Student: The target is mitochondrial glutaredoxin-related protein 5: MSRVFLTTARFLRTQGARSAFLRALSSEAADTGSREHIDGLVKKDKVVVFMKGVPQQPMCGFSNAVVQILRMHGVDNYSSYNVLEDENLRQGIKDYSSWPTIPQVFLSGEFVGGCDILLQMHQNGDLVEELQKVGIRSALLDKQPDTDKDKQ

The starting minibinder is: SSSNEELAKIAYFIYEGYEKEFGDDPEFKDKVKKEYDKFLKSKDKDSKALQNLMSLFFEYHKKND

Modelled complex:
């Protein structure tokens, strides 16, 4: 009877220490998904994009679409975070923005939208205005000079 | 006109990768393929077919990302 109790106690102590060690490793990884961490990321730059892949090599069609829309506006220098490298970040950004999909675009720390909203804003001209609010002049303003359009 | 050409390029980029992104939903893949075929036949100028296709893409995306 006593030898059975000692064996059980040793097993539980070993199992408990292993659990605490694994939780410590998880806690370090979970910091990238915290609201505080993500809030810092989205406020660092005028344009911040969370996407699958990187702008030079997008890993899904929706992330590629966001990169191409930004390129059409002449926005090629922005911060991007590849959520495929960090599942805590991927889930954390969805929680932070309350938006269920990737990619996600932020302008000066404010969530603008994913691929569908960014495309809609591109098509209706609102994206030019939103970029202007954060001090970015859209390259599309250079493609349609005012003077010749109105004279015809 | 220029907006429709750019939207069409975006639709092409999404469709090209769609098997990787839409998964194993053969009913939805068939629906998307039918709308994509309509878009191709209507040329890039038919904004209705293109918008129907884009709506299908984003409907799937919201459910499966």
């Amino acid at each position: 009877m006593s030898r059975v109790f000692l064996t059980t106690a040793r097993f539980l102590r070993t199992q408990g220490a292993r659990s605490a060690f694994l939780r410590a490793l998880s806690s370090e990884a979970a910091d990238t998904g915290s609201r505080e961490h993500i809030d810092g990321l989205v406020k660092k730059d005028k344009v911040v994009v969370f996407m699958k892949g990187v702008p030079q090599q997008p890993m899904c069609g929706f992330s590629n679409a966001v990169v191409q829309i930004l390129r059409m506006h002449g926005v090629d220098n922005y911060s991007s975070y590849n959520v495929l490298e960090d599942e805590n970040l991927r889930q954390g950004i969805k929680d932070y923005s309350s938006w269920p999909t990737i990619p996600q675009v932020f302008l000066s720390g404010e969530f603008v939208g994913g691929c569908d909203i960014l495309l809609q804003m591109h098509q209706n001209g609102d994206l030019v205005e939103e970029l202007q609010k954060v001090g970015i002049r859209s390259a599309l303003l250079d493609k349609q000079p005012d003077t010749d359009k109105d004279k015809q | 006109s220029s907006s429709n050409e750019e939207l069409a390029k975006i639709a092409y980029f999404i469709y090209e990768g769609y098997e990787k992104e839409f998964g194993d939903d053969p009913e939805f893949k068939d629906k998307v393929k039918k709308e994509y075929d309509k878009f191709l036949k209507s040329k890039d100028k038919d904004s209705k077919a293109l918008q129907n296709l884009m709506s299908l893409f984003f409907e799937y995306h919201k459910k499966n990302d």

Where do they meet?

Tutor: Binder helices 1 and 3 cover a hydrophobic patch formed by the target's Phe62, Ile69, Met72 and Leu119, while the binder's terminal Asp65 reaches the basic target residues Lys52, Arg90 and Lys94. All structures and outcomes here are computed, with nothing measured in a lab.

Student: With that as the baseline, what about mutating Ser2 to Asp, Leu7 to Ile and Tyr18 to Phe in helix 1?

Tutor: The design comes out far behind in the prediction. Of the three original residues, only Leu7 has steady contacts, with target Leu119 and Gln123. The mutant cannot be placed reliably, so the cause is unclear.

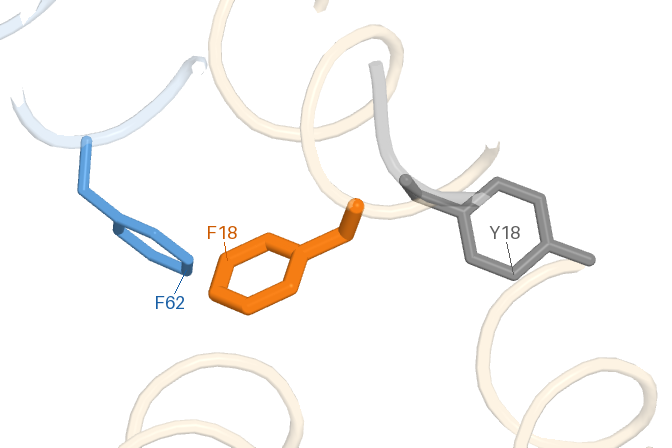
Tyr18 to Phe, overlaid on the baseline pose near target Phe62, with the old side chain gray, the new orange and the target blue. Throughout, dashed lines are the polar contacts of just the one model drawn; only those that persist from model to model count as bonds in the text.

Student: And Ser2 to Asp and Tyr18 to Phe with Phe13 to Ala?

Tutor: That is computed to be favorable and becomes the baseline. Phe13 lies against target Gln68, whereas the small Ala13 meets target Asn64. Phe18, lacking tyrosine's hydroxyl, gains contact with target Phe62, and Asp2 has no steady partner. Less bulk and added aromatic packing may both help, but no mutation can be credited alone.

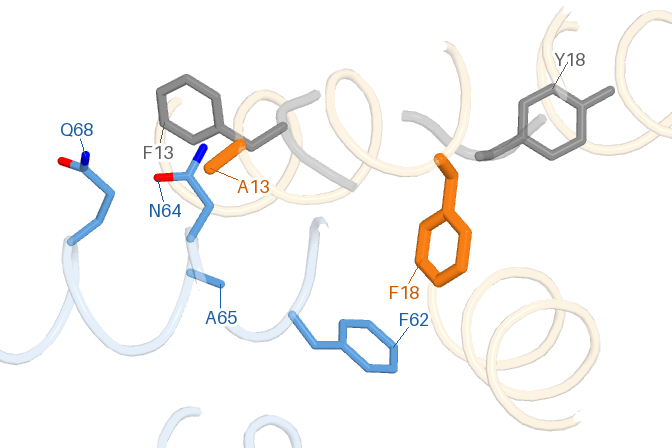
Phe13 to Ala and Tyr18 to Phe, with target Phe62, Asn64, Ala65 and Gln68.

Student: What does Leu50 to His do in helix 3?

Tutor: It comes out behind in the prediction. Leu50 only grazes target Gln123; His50 rests on target Leu119, while binder His61 loses its contacts with target Thr101 and Ile102. A polar ring against leucine may shift the helix.

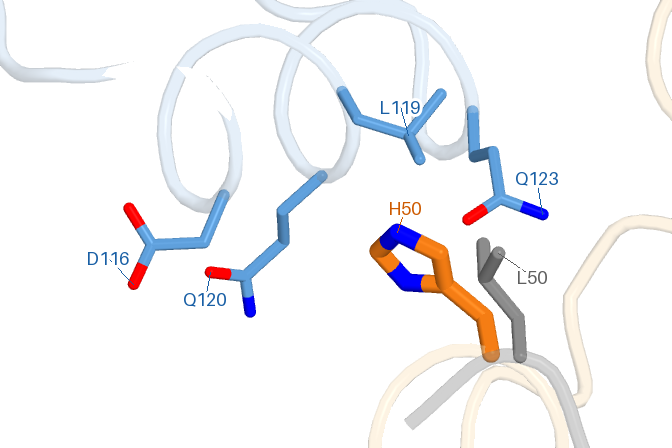
Leu50 to His, with the old binder overlaid on the new pose, near target Leu119 and Gln123.

Student: How about Ile10 to Tyr?

Tutor: This is computed to be strongly unfavorable. Ile10 nestles among target Ile69, Met72 and Leu119, and with tyrosine no dependable arrangement emerges. That nonpolar hollow probably cannot hold a large ring with a polar tip.

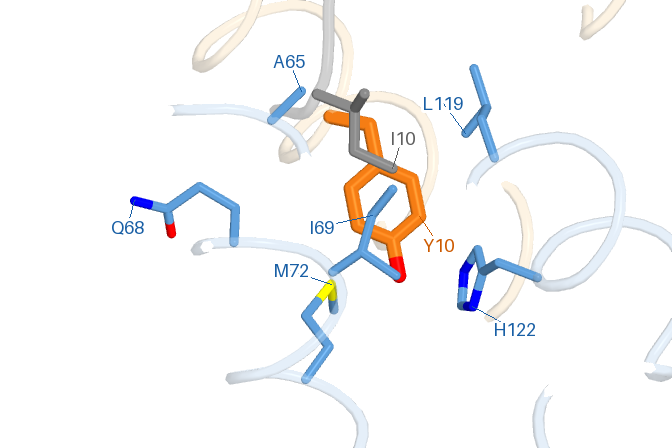
Ile10 to Tyr, with target Ile69, Met72, Leu119 and His122.

Student: Glu6 to Gln?

Tutor: The design comes out ahead in the prediction and is the new baseline. Both side chains touch target Met72 and hydrogen-bond to target His122, so the contacts don't explain the gain. Perhaps a neutral amide is easier to partly bury than a charge.

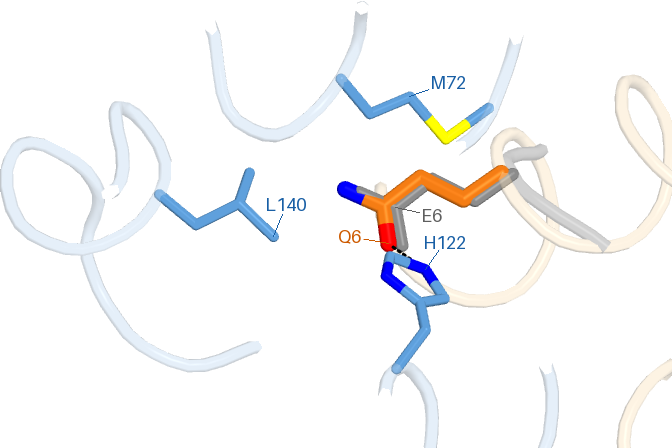
Glu6 to Gln, beside target Met72, His122 and Leu140.

Student: What if Asp2 to Leu, Phe58 to Arg and His61 to Asp come together?

Tutor: They are computed to be highly unfavorable. Position 2 still has no steady contact. In helix 3, Arg58 stays against target Phe62 and turns packing with target Asp116 into a salt bridge. Asp61, however, loses histidine's contact with target Thr101 and its hydrogen bond to the target's Ile102 backbone. Removing two rings beside Phe62 may outweigh the new charge pair, though the effects cannot be separated.

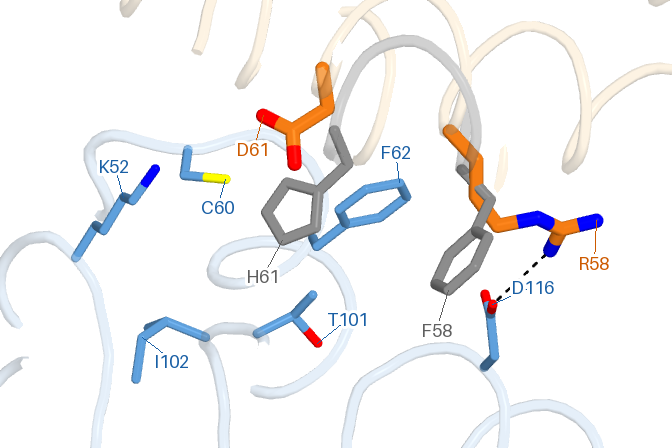
Phe58 to Arg and His61 to Asp, with target Phe62, Thr101, Ile102 and Asp116.

Student: And Leu7 to Thr?

Tutor: It comes out about level in the prediction, so Leu7 stays. Leucine leans on target Gln123, which the shorter threonine hardly reaches, suggesting that this contact matters little.

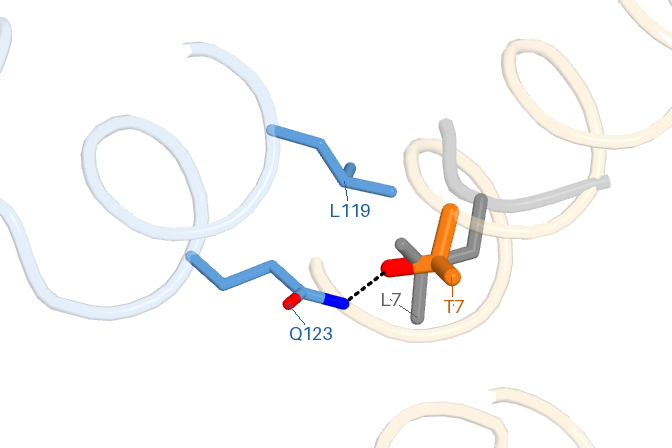
Leu7 to Thr, near target Leu119 and Gln123.

Student: What happens with Ile14 to Met?

Tutor: That mutation is computed to be favorable and joins the baseline. Ile14 touches target Gly61, Phe62 and Ala65, and Met14 keeps the latter two. Nearby, binder Ala13 gains contact with target Gln68, and binder Glu16 hydrogen-bonds to target Asn64. A flexible, unbranched chain may let helix 1 settle better.

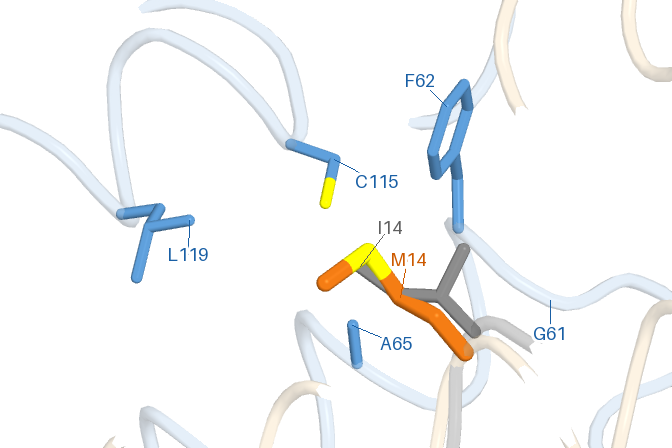
Ile14 to Met, with target Gly61, Phe62 and Ala65.

Student: How do Ala13 to Tyr, Ser47 to Glu and Glu59 to Lys fare?

Tutor: Together they come out behind in the prediction. Tyr13 retains alanine's contacts with target Asn64 and Gln68, Glu47 in the loop newly brushes target Gln123, and position 59 has no steady partner either way. The contacts offer no clear explanation.

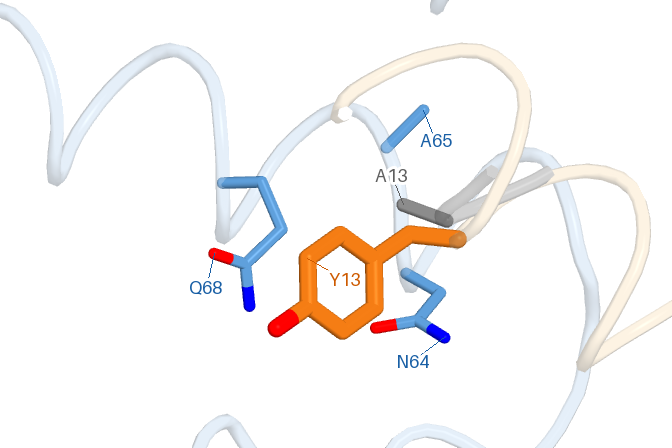
Ala13 to Tyr, beside target Asn64, Ala65 and Gln68.

Student: Met54 to Leu, in helix 3?

Tutor: In the prediction it falls far behind. Met54 lies against target Leu119, which Leu54 scarcely touches, and the binder's Asn64 loses its backbone hydrogen bonds to target Lys52 and Arg90. Methionine's reach seems to matter.

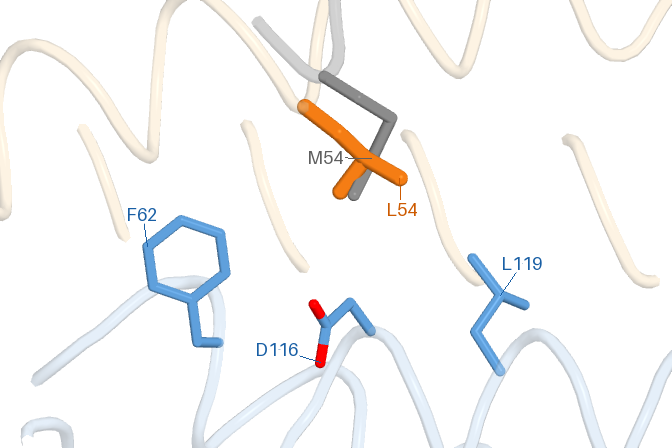
Met54 to Leu, with target Phe62, Asp116 and Leu119.

Student: What about Ser3 to Ile?

Tutor: It is computed to be roughly neutral and isn't kept. Ser3 has no steady contact, and Ile3 merely skims target His122 and Gln123, probably burying too little surface to count.

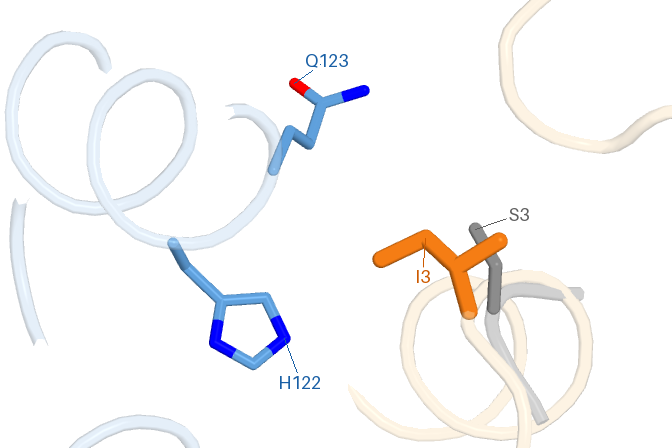
Ser3 to Ile, near target His122 and Gln123.

Student: And Ala49 to Pro?

Tutor: Proline is computed to be unfavorable. Neither residue has a steady target contact, yet hydrogen bonds rearrange elsewhere: binder Glu16 and Asn64 lose theirs, while binder Asp46 and Asp65 gain some. Proline restricts the backbone and may alter how helix 3 sits.

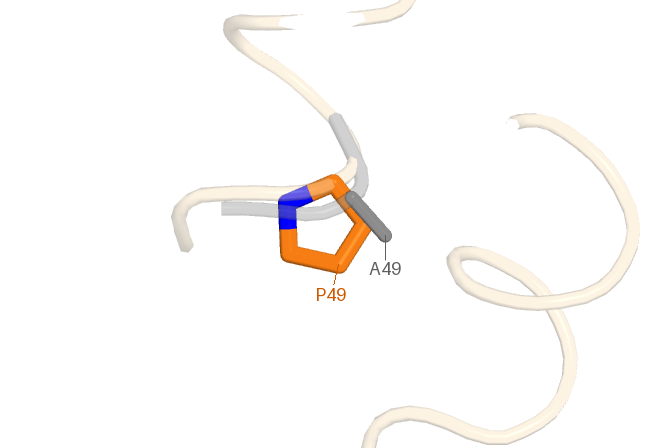
Ala49 to Pro, with no target residue near enough to draw.

Student: Does Lys9 to Arg change anything?

Tutor: It comes out behind in the prediction. Both residues are positive and both lie on target Met72, but the hydrogen bond from binder Glu16 to target Asn64 disappears. Arginine's broader tip may fit less well, though its own contact doesn't show why.

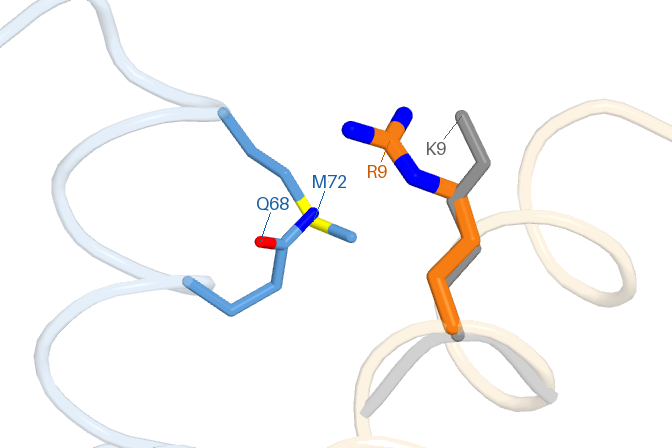
Lys9 to Arg, beside target Gln68 and Met72.

Student: What about Met14 to Leu?

Tutor: That is computed to be strongly unfavorable. Both touch target Phe62 and Ala65, so their partners don't account for it. Since methionine also outperforms isoleucine, I infer that this spot prefers an unbranched chain.

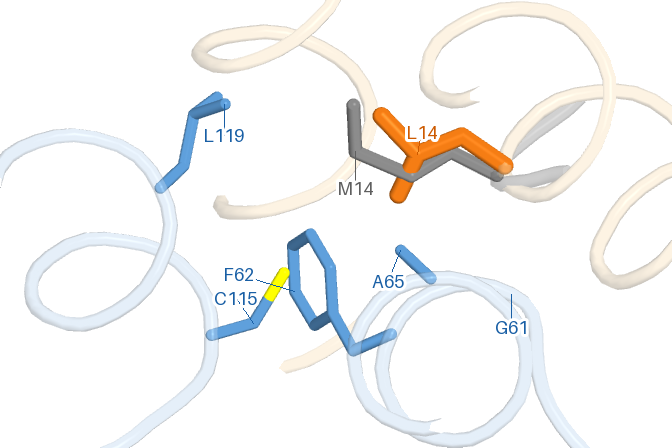
Met14 to Leu, with target Gly61, Phe62 and Ala65.

Student: Phe57 to Leu, in helix 3?

Tutor: The design comes out far behind in the prediction. Leu57 still meets target Phe62, but cannot reproduce phenylalanine's ring-to-ring packing. That may unsettle helix 1 too, where binder Ala13 and Glu16 lose contacts.

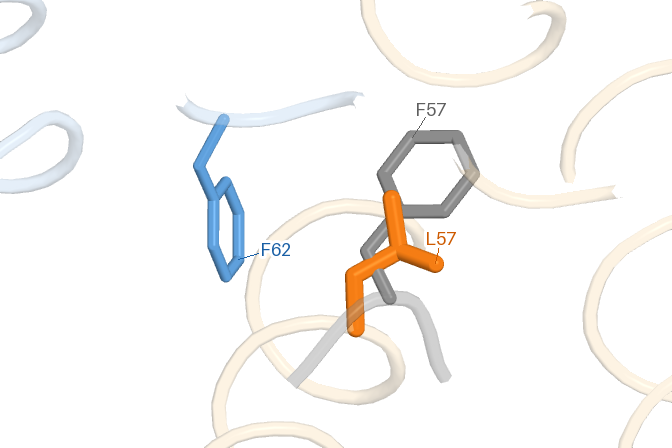
Phe57 to Leu, beside target Phe62.

Student: And Phe57 to Ser?

Tutor: Serine is computed to be unfavorable, though less so than leucine. It still touches target Phe62, but binder Met14 and His61 no longer do. Both replacements suggest the ring matters; why the smaller one costs less is unexplained.

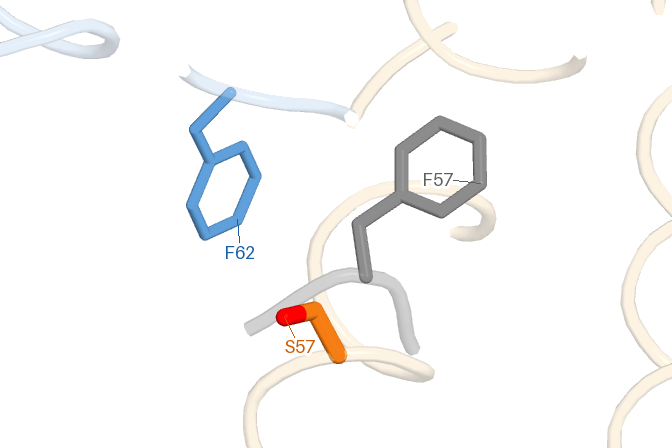
Phe57 to Ser, beside target Phe62.

Student: Which design is best overall?

Tutor: The baseline carrying Ser2 to Asp, Glu6 to Gln, Phe13 to Ala, Ile14 to Met and Tyr18 to Phe. It comes out far ahead of the start, with a confidently predicted interface: SDSNEQLAKIAYAMYEGFEKEFGDDPEFKDKVKKEYDKFLKSKDKDSKALQNLMSLFFEYHKKND

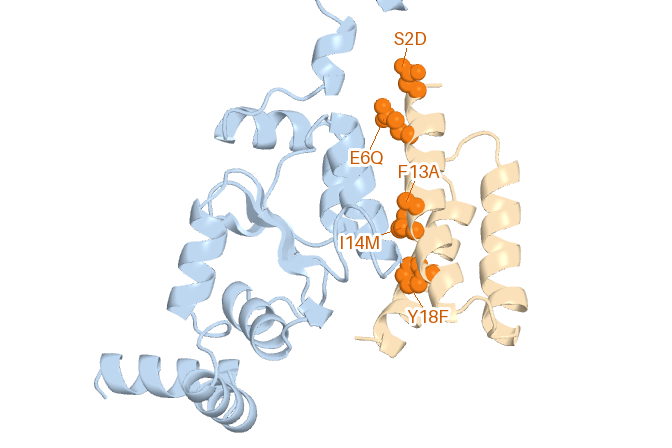
The final complex, with the target pale blue, the binder pale orange and the mutated side chains as orange spheres.

Student: So what does this target want from a binder?

Tutor: The predictions favor surrounding target Phe62 with a flexible Met14 and the rings of Phe18, Phe57, Phe58 and His61, although only positions 14 and 57 are tested singly. They favor a compact aliphatic Ile10 among target Ile69, Met72 and Leu119, and a long Met54 reaching that same leucine.

At the edges, they prefer neutral Gln6 beside target His122, lysine over arginine at 9 and, less certainly, a small residue at 13. The acidic Asp65 pairs with target Arg90 and Lys94.

They disfavor tyrosine at 10, proline at 49, histidine at 50 and the design with charges at 58 and 61. Hydrophobicity alone appears insufficient: leucine at 14, 54 or 57 is computed to be strongly unfavorable, so side-chain shape and reach deserve equal attention.